Designing a minibinder against a Burkholderiaceae acyl carrier protein

The site on this acyl carrier protein from Burkholderiaceae mixes exposed hydrophobic side chains with serines and acidic residues, spread over helices and loops. A binder has to cover the greasy surface while making up for the water it strips from the polar groups alongside.

Target sequence: MADREFIDAFAALLEVPAERITDSFVMAEEAVWDSLAFLSTIALIDTHYQRVVDPVAIQSVVTFGELKRLIHAVEV

Starting minibinder, 91 residues long: SLLYLLEKIKEFRRKVIEVYKFYLKNGVSPEFLESLEELREERREIARIAGEFGLPEAYNRFRIGMLPKYLIEIVERLREEEEEEEEEEEQ

Every structure and every effect on binding described here is inferred by computation, not observed in an experiment. Each variant carries several mutations, chosen by a script and applied to the template, the best design so far. Both chains have an L36 and an L39, so it pays to watch which is meant.

1. With R40M, R43Q and F62M, predicted affinity falls sharply. In the template, binder R40 hydrogen-bonds to target S40 and binder R43 forms a salt bridge with target D34, while binder F62 only grazes target A31. The variant cannot be placed reliably on the target, plausibly because methionine and glutamine cannot reproduce the arginines' polar interactions.

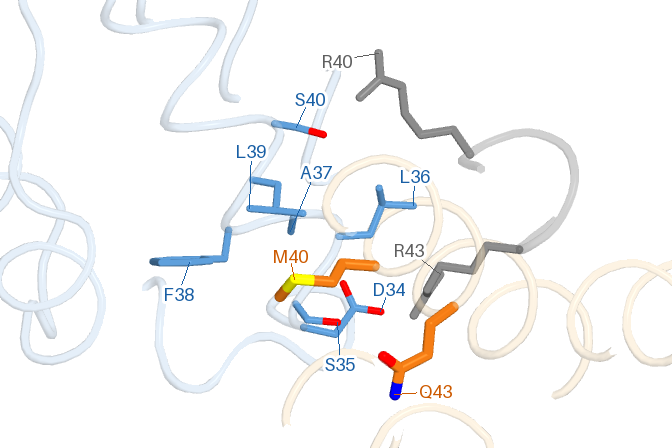
R43Q and R40M laid onto the template's pose near target D34, L36 and S40, with old side chains gray, new ones orange and target residues blue. These views use one predicted model apiece and draw its polar contacts as dashes; a bond that most other predictions lack is treated as absent in the text.

2. F62L, P68R and I72M make predicted affinity fall far below the template's. Binder P68 normally nestles against target W33, D34 and F38, and binder I72, also in helix 3, meets target F38, V56 and Q59. No dependable binding mode emerges. A long, charged arginine may fit poorly where a compact proline meets aromatic residues.

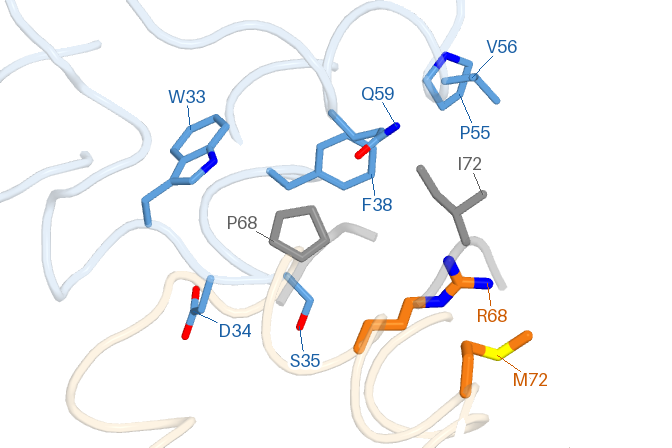
P68R and I72M superimposed on the template's pose, with target W33, F38, V56 and Q59.

3. Y23K, F32K, L71K and I72V bring a steep fall in predicted affinity. The lysines replace binder residues that cover target I42, A43, F38 and L39. The binder shifts to another pose in which none of the mutated positions holds a contact, as might be expected when charges are set against a nonpolar surface.

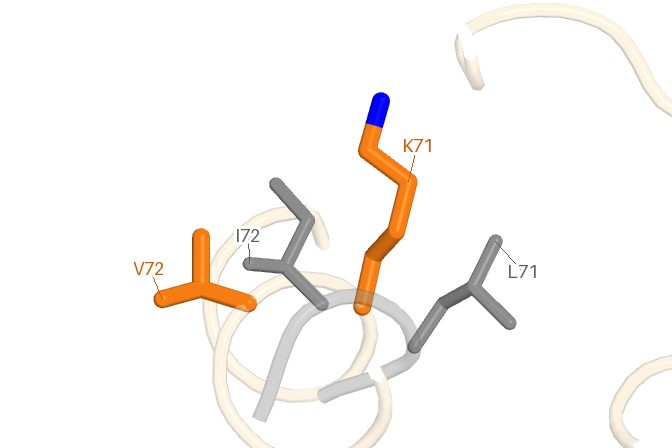
I72V and L71K, with the old binder laid onto the new pose and no target residue near enough to draw.

4. For F32Y, R43A and L71Y, predicted affinity falls heavily. Alanine cannot keep the salt bridge to target D34, and the tyrosines bring hydroxyls to positions that faced target A43 and target S35, F38 and L39. Either change could be costly, but the modelled complex is too uncertain to tell.

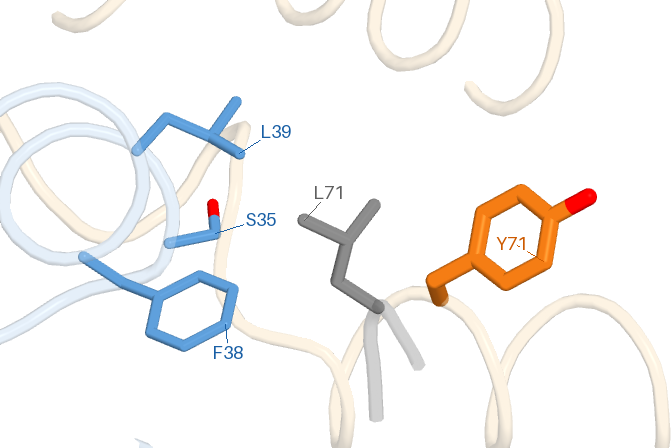
L71Y overlaid on the template's pose beside target S35, F38 and L39.

5. V28K, L36Y, R61F and I72S together make predicted affinity fall a long way. In the template, binder V28 touches target D46, binder L36 rests on target L39, and binder R61 pairs with target E15. The variant has no trustworthy placement. It gives up that ion pair, and serine probably covers target F38 and V56 less well than isoleucine.

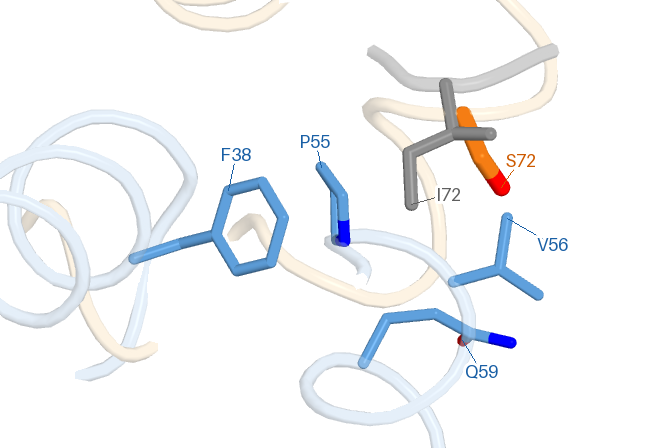
I72S set onto the template's pose among target F38, P55, V56 and Q59.

6. With Y20F, R61K and G65Q, predicted affinity falls. Binder F20 keeps the tyrosine's contacts with target L39 and P55, but binder K61 loses the arginine's hold on target E15 and V32, and binder Q65 finds no lasting partner. Keeping the positive charge does not preserve the salt bridge here, and a new one between binder R79 and target D54 apparently fails to compensate.

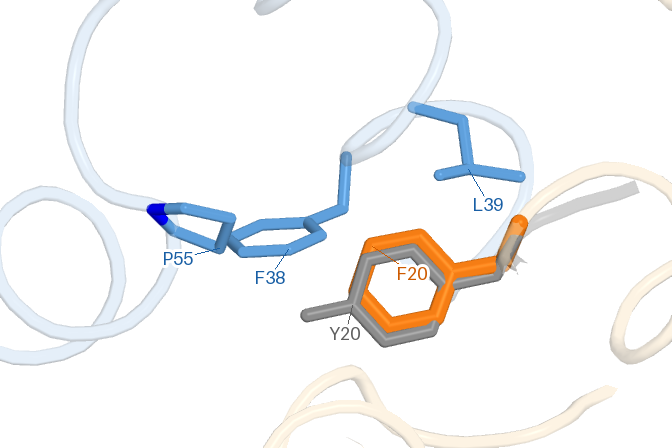
Y20F with target F38, L39 and P55.

7. The variant with L33M, L36S, G65K and L71V shows a large fall in predicted affinity. Binder L36 and L71 both lie against target L39 in the template, so shortening them may leave it uncovered. Lysine also adds bulk where glycine skirts target D34 and S35. With the variant's orientation unresolved, both explanations are tentative.

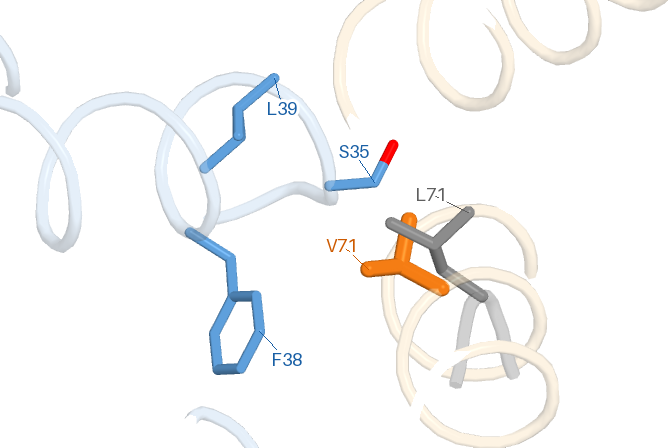
L71V next to target S35, F38 and L39.

8. A58W, G65K, M66H and P68L cause predicted affinity to fall steeply. This stretch of the binder runs from a loop into helix 3, with the backbone of its M66 hydrogen-bonded to target S35. No convincing complex is found. Glycine and proline have distinctive backbone preferences, so replacing both may distort the loop that presents those bonds.

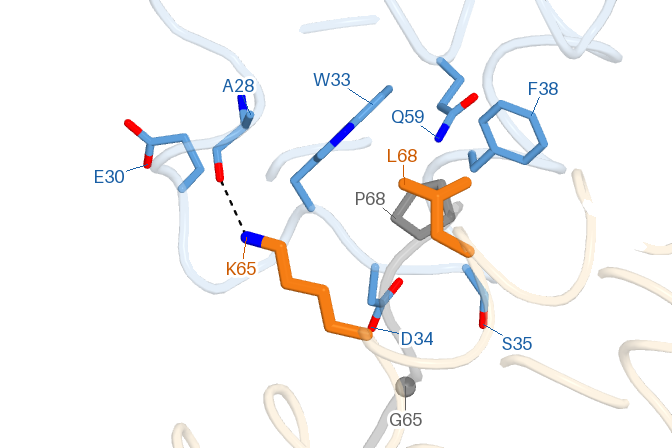
P68L and G65K near target W33, D34, S35 and F38.

9. Under V16I, Y20E, L33T and R43S, predicted affinity falls markedly. Glutamate puts a charge where the binder's tyrosine met target L39 and P55, and serine removes the counter-charge to target D34. Both make the binder more negative toward an acidic target, which may explain why it finds no settled position.

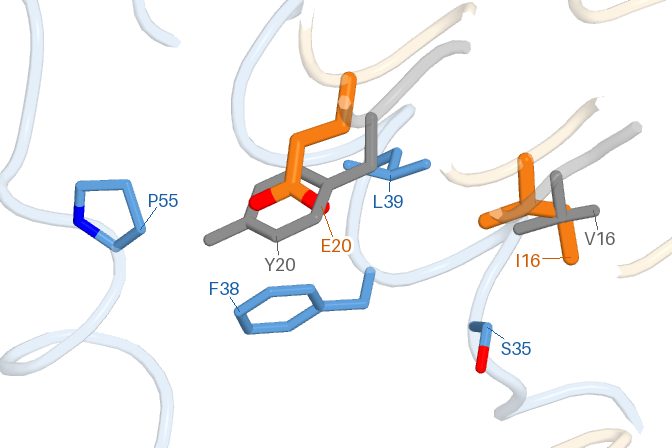
Y20E and V16I with target S35, F38, L39 and P55.

10. Y20L, A47Y, P56L and L71F lead to a fall in predicted affinity. Binder L20 still reaches target L39 but no longer target P55, whereas binder F71 keeps the leucine's contacts with target S35, F38 and L39. Binder Y47 and L56 stay off the interface. Losing the tyrosine may outweigh the polar contacts gained elsewhere, including a salt bridge from binder R44 to target E15.

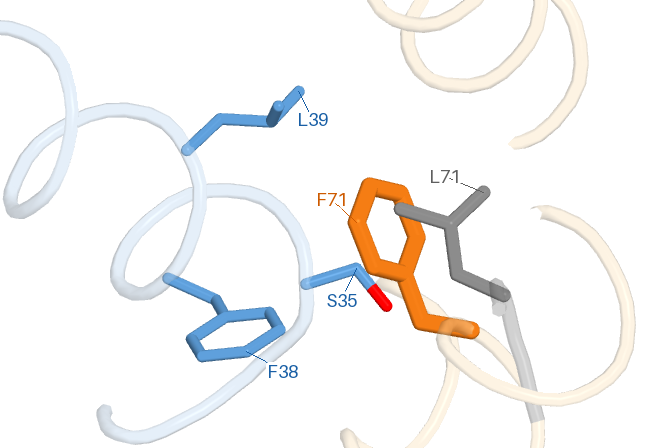
L71F alongside target S35, F38 and L39.

11. With Y23M, R43Y and I72F, predicted affinity falls sharply. Binder M23 only brushes target I42, where tyrosine made firm contact. Binder Y43 still leans on target L36 but cannot form the salt bridge to target D34, and binder F72 retains target F38 and Q59 while losing V56. Aromatic bulk seems a poor substitute for matching charge and shape.

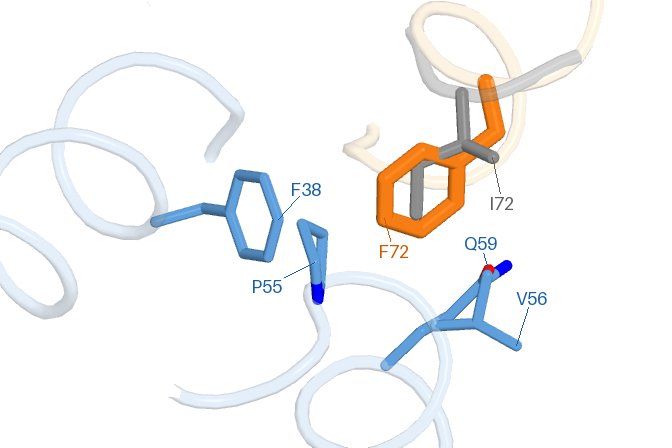
I72F amid target F38, P55, V56 and Q59.

12. With V16N, R40H, L71F and R79M, predicted affinity rises, and this variant becomes the template. Where valine hardly reached the target, binder N16 hydrogen-bonds to target S35 and the backbone of target L36. Binder H40 preserves the arginine's contacts with target L36 and S40, binder F71 keeps the leucine's partners, and binder M79 makes no stable contact. Asparagine satisfying polar groups is the likeliest source of the gain, though no variant isolates it.

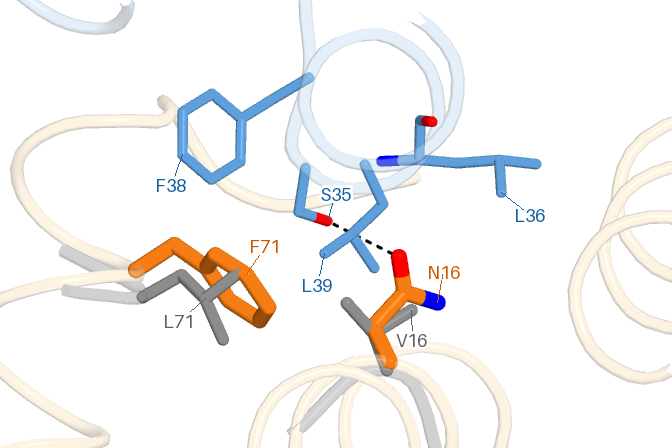
L71F and V16N with target S35, L36, F38 and L39.

13. H40V, P68I and K69D produce a large fall in predicted affinity from the new template. Valine cannot make histidine's hydrogen bond to target S40, isoleucine changes the shape offered to target W33 and F38, and aspartate reverses the charge of a residue that touched target Q59. The docking is too uncertain to separate these effects.

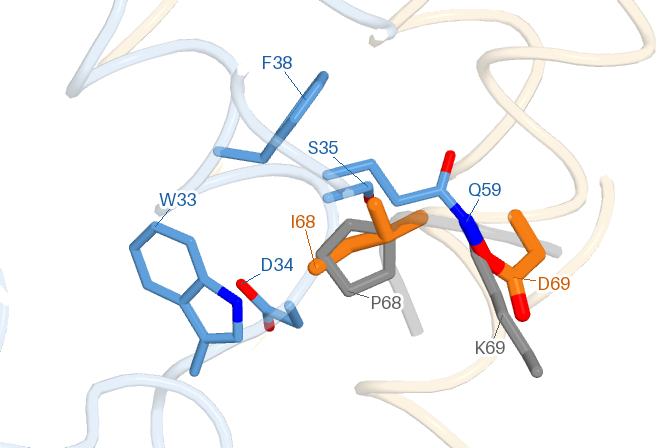
P68I and K69D beside target W33, F38 and Q59.

14. After Y20N, Y23M, F32Q and I72T, predicted affinity falls heavily. In the template, binder Y20 spans target F38, L39 and P55, binder Y23 covers target I42, and binder I72 meets target F38 and Q59. The variant has no well-defined pose, probably because much of its hydrophobic face has become smaller and more polar.

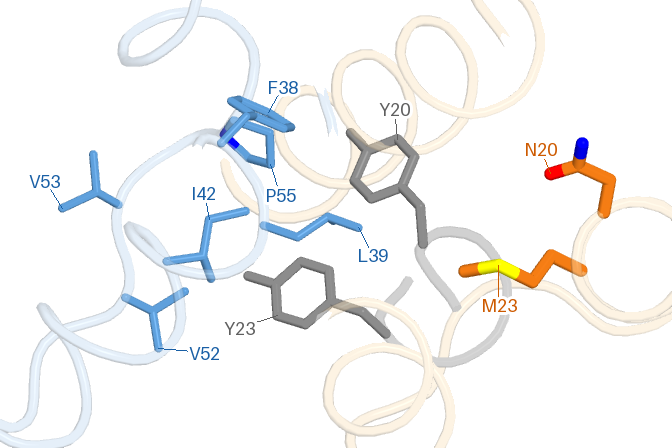
Y20N and Y23M placed on the template's pose near target F38, L39, I42 and P55.

15. N16A, Y20L and H40Y make predicted affinity fall far below the template's. Alanine gives up the hydrogen bonds to target S35 and L36, and leucine loses contact with target F38, while binder Y40 still bonds to target S40. This fits a role for the binder's N16 and Y20, although Y40 could carry a cost of its own.

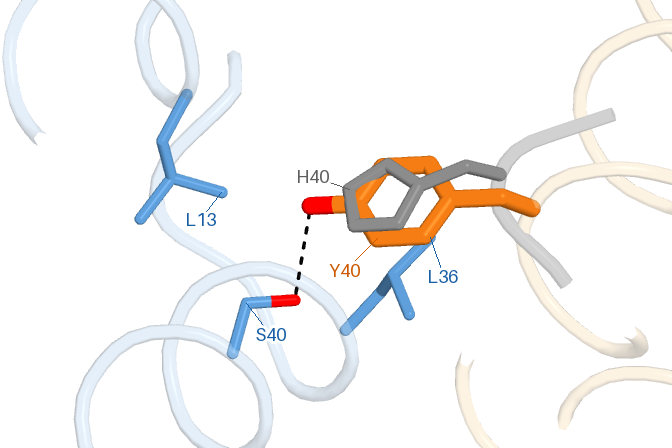
H40Y with target L13, L36 and S40.

16. E11R, I17V and M66Y bring a rise in predicted affinity, and all three pass into the template. Binder positions 11 and 17 have no persistent target contact before or after, and binder Y66 makes the same backbone hydrogen bonds to target S35 as methionine did. Binder I72 regains target V56, which it lost in variant 12, but the contacts otherwise leave the gain unexplained. E11R might ease long-range repulsion from the acidic target.

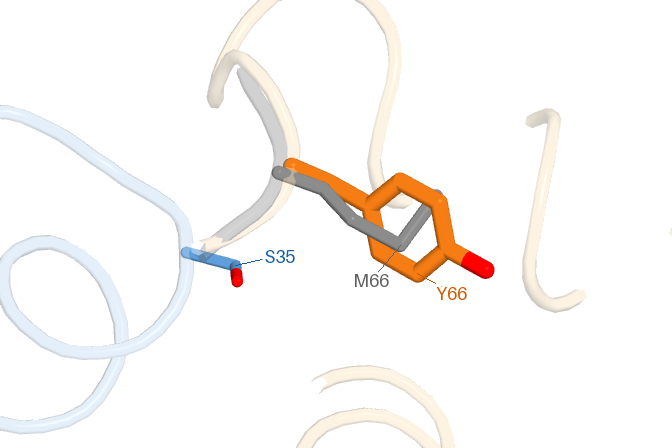
M66Y beside target S35.

17. With Y20L, V28I, H40Y and R63P, predicted affinity falls steeply. In the template, binder R63 hydrogen-bonds to the backbone of target A28, E30 and W33; proline has no donor and merely rests against target D34. Binder R43 also loses its salt bridge, and binder L20 lets go of target F38 and P55. Binder I28 and Y40 keep their predecessors' partners, which points tentatively to the other two mutations.

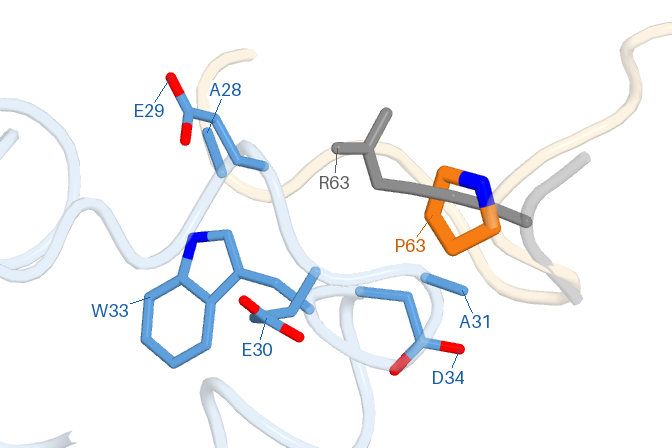
R63P with target A28, E30, A31, W33 and D34.

The best design overall is variant 16, which combines V16N, R40H, L71F and R79M with E11R, I17V and M66Y. It has higher predicted affinity than the start and a confidently modelled interface.

Final sequence: SLLYLLEKIKRFRRKNVEVYKFYLKNGVSPEFLESLEELHEERREIARIAGEFGLPEAYNRFRIGYLPKYFIEIVERLMEEEEEEEEEEEQ

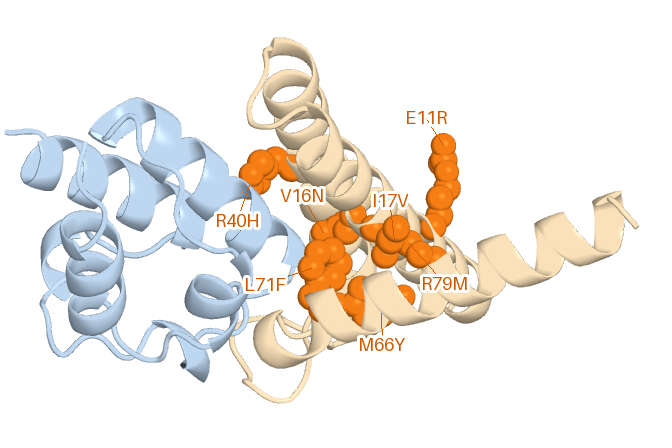
The whole final complex, with the target pale blue, the binder pale orange and side chains that differ from the start as orange spheres.

The predictions favor a hydrophobic face over target L36, F38, L39, I42 and P55. On the binder, that means tyrosines at 20 and 23, phenylalanines at 12 and 32, leucines at 36 and 39, a compact proline at 68, leucine or phenylalanine at 71, and isoleucine at 72. Every variant that replaces binder Y20, P68 or I72 has lower predicted affinity, though always in company with other mutations.

Around that face, they favor well-placed polar partners: binder N16 for target S35 and the neighboring backbone, histidine or arginine at binder 40 for target S40, binder R43 for target D34, and binder R63 for the backbone of target A28, E30 and W33. Binder G65 and residue 66 bond to target D34 and S35 through their main chain, so the loop's shape probably matters more than the side chain at 66. The things to avoid appear to be charged or small polar residues on the hydrophobic face, loss of the binder's arginines at 43 and 63, and changes that add or remove proline or glycine along that loop and the start of helix 3.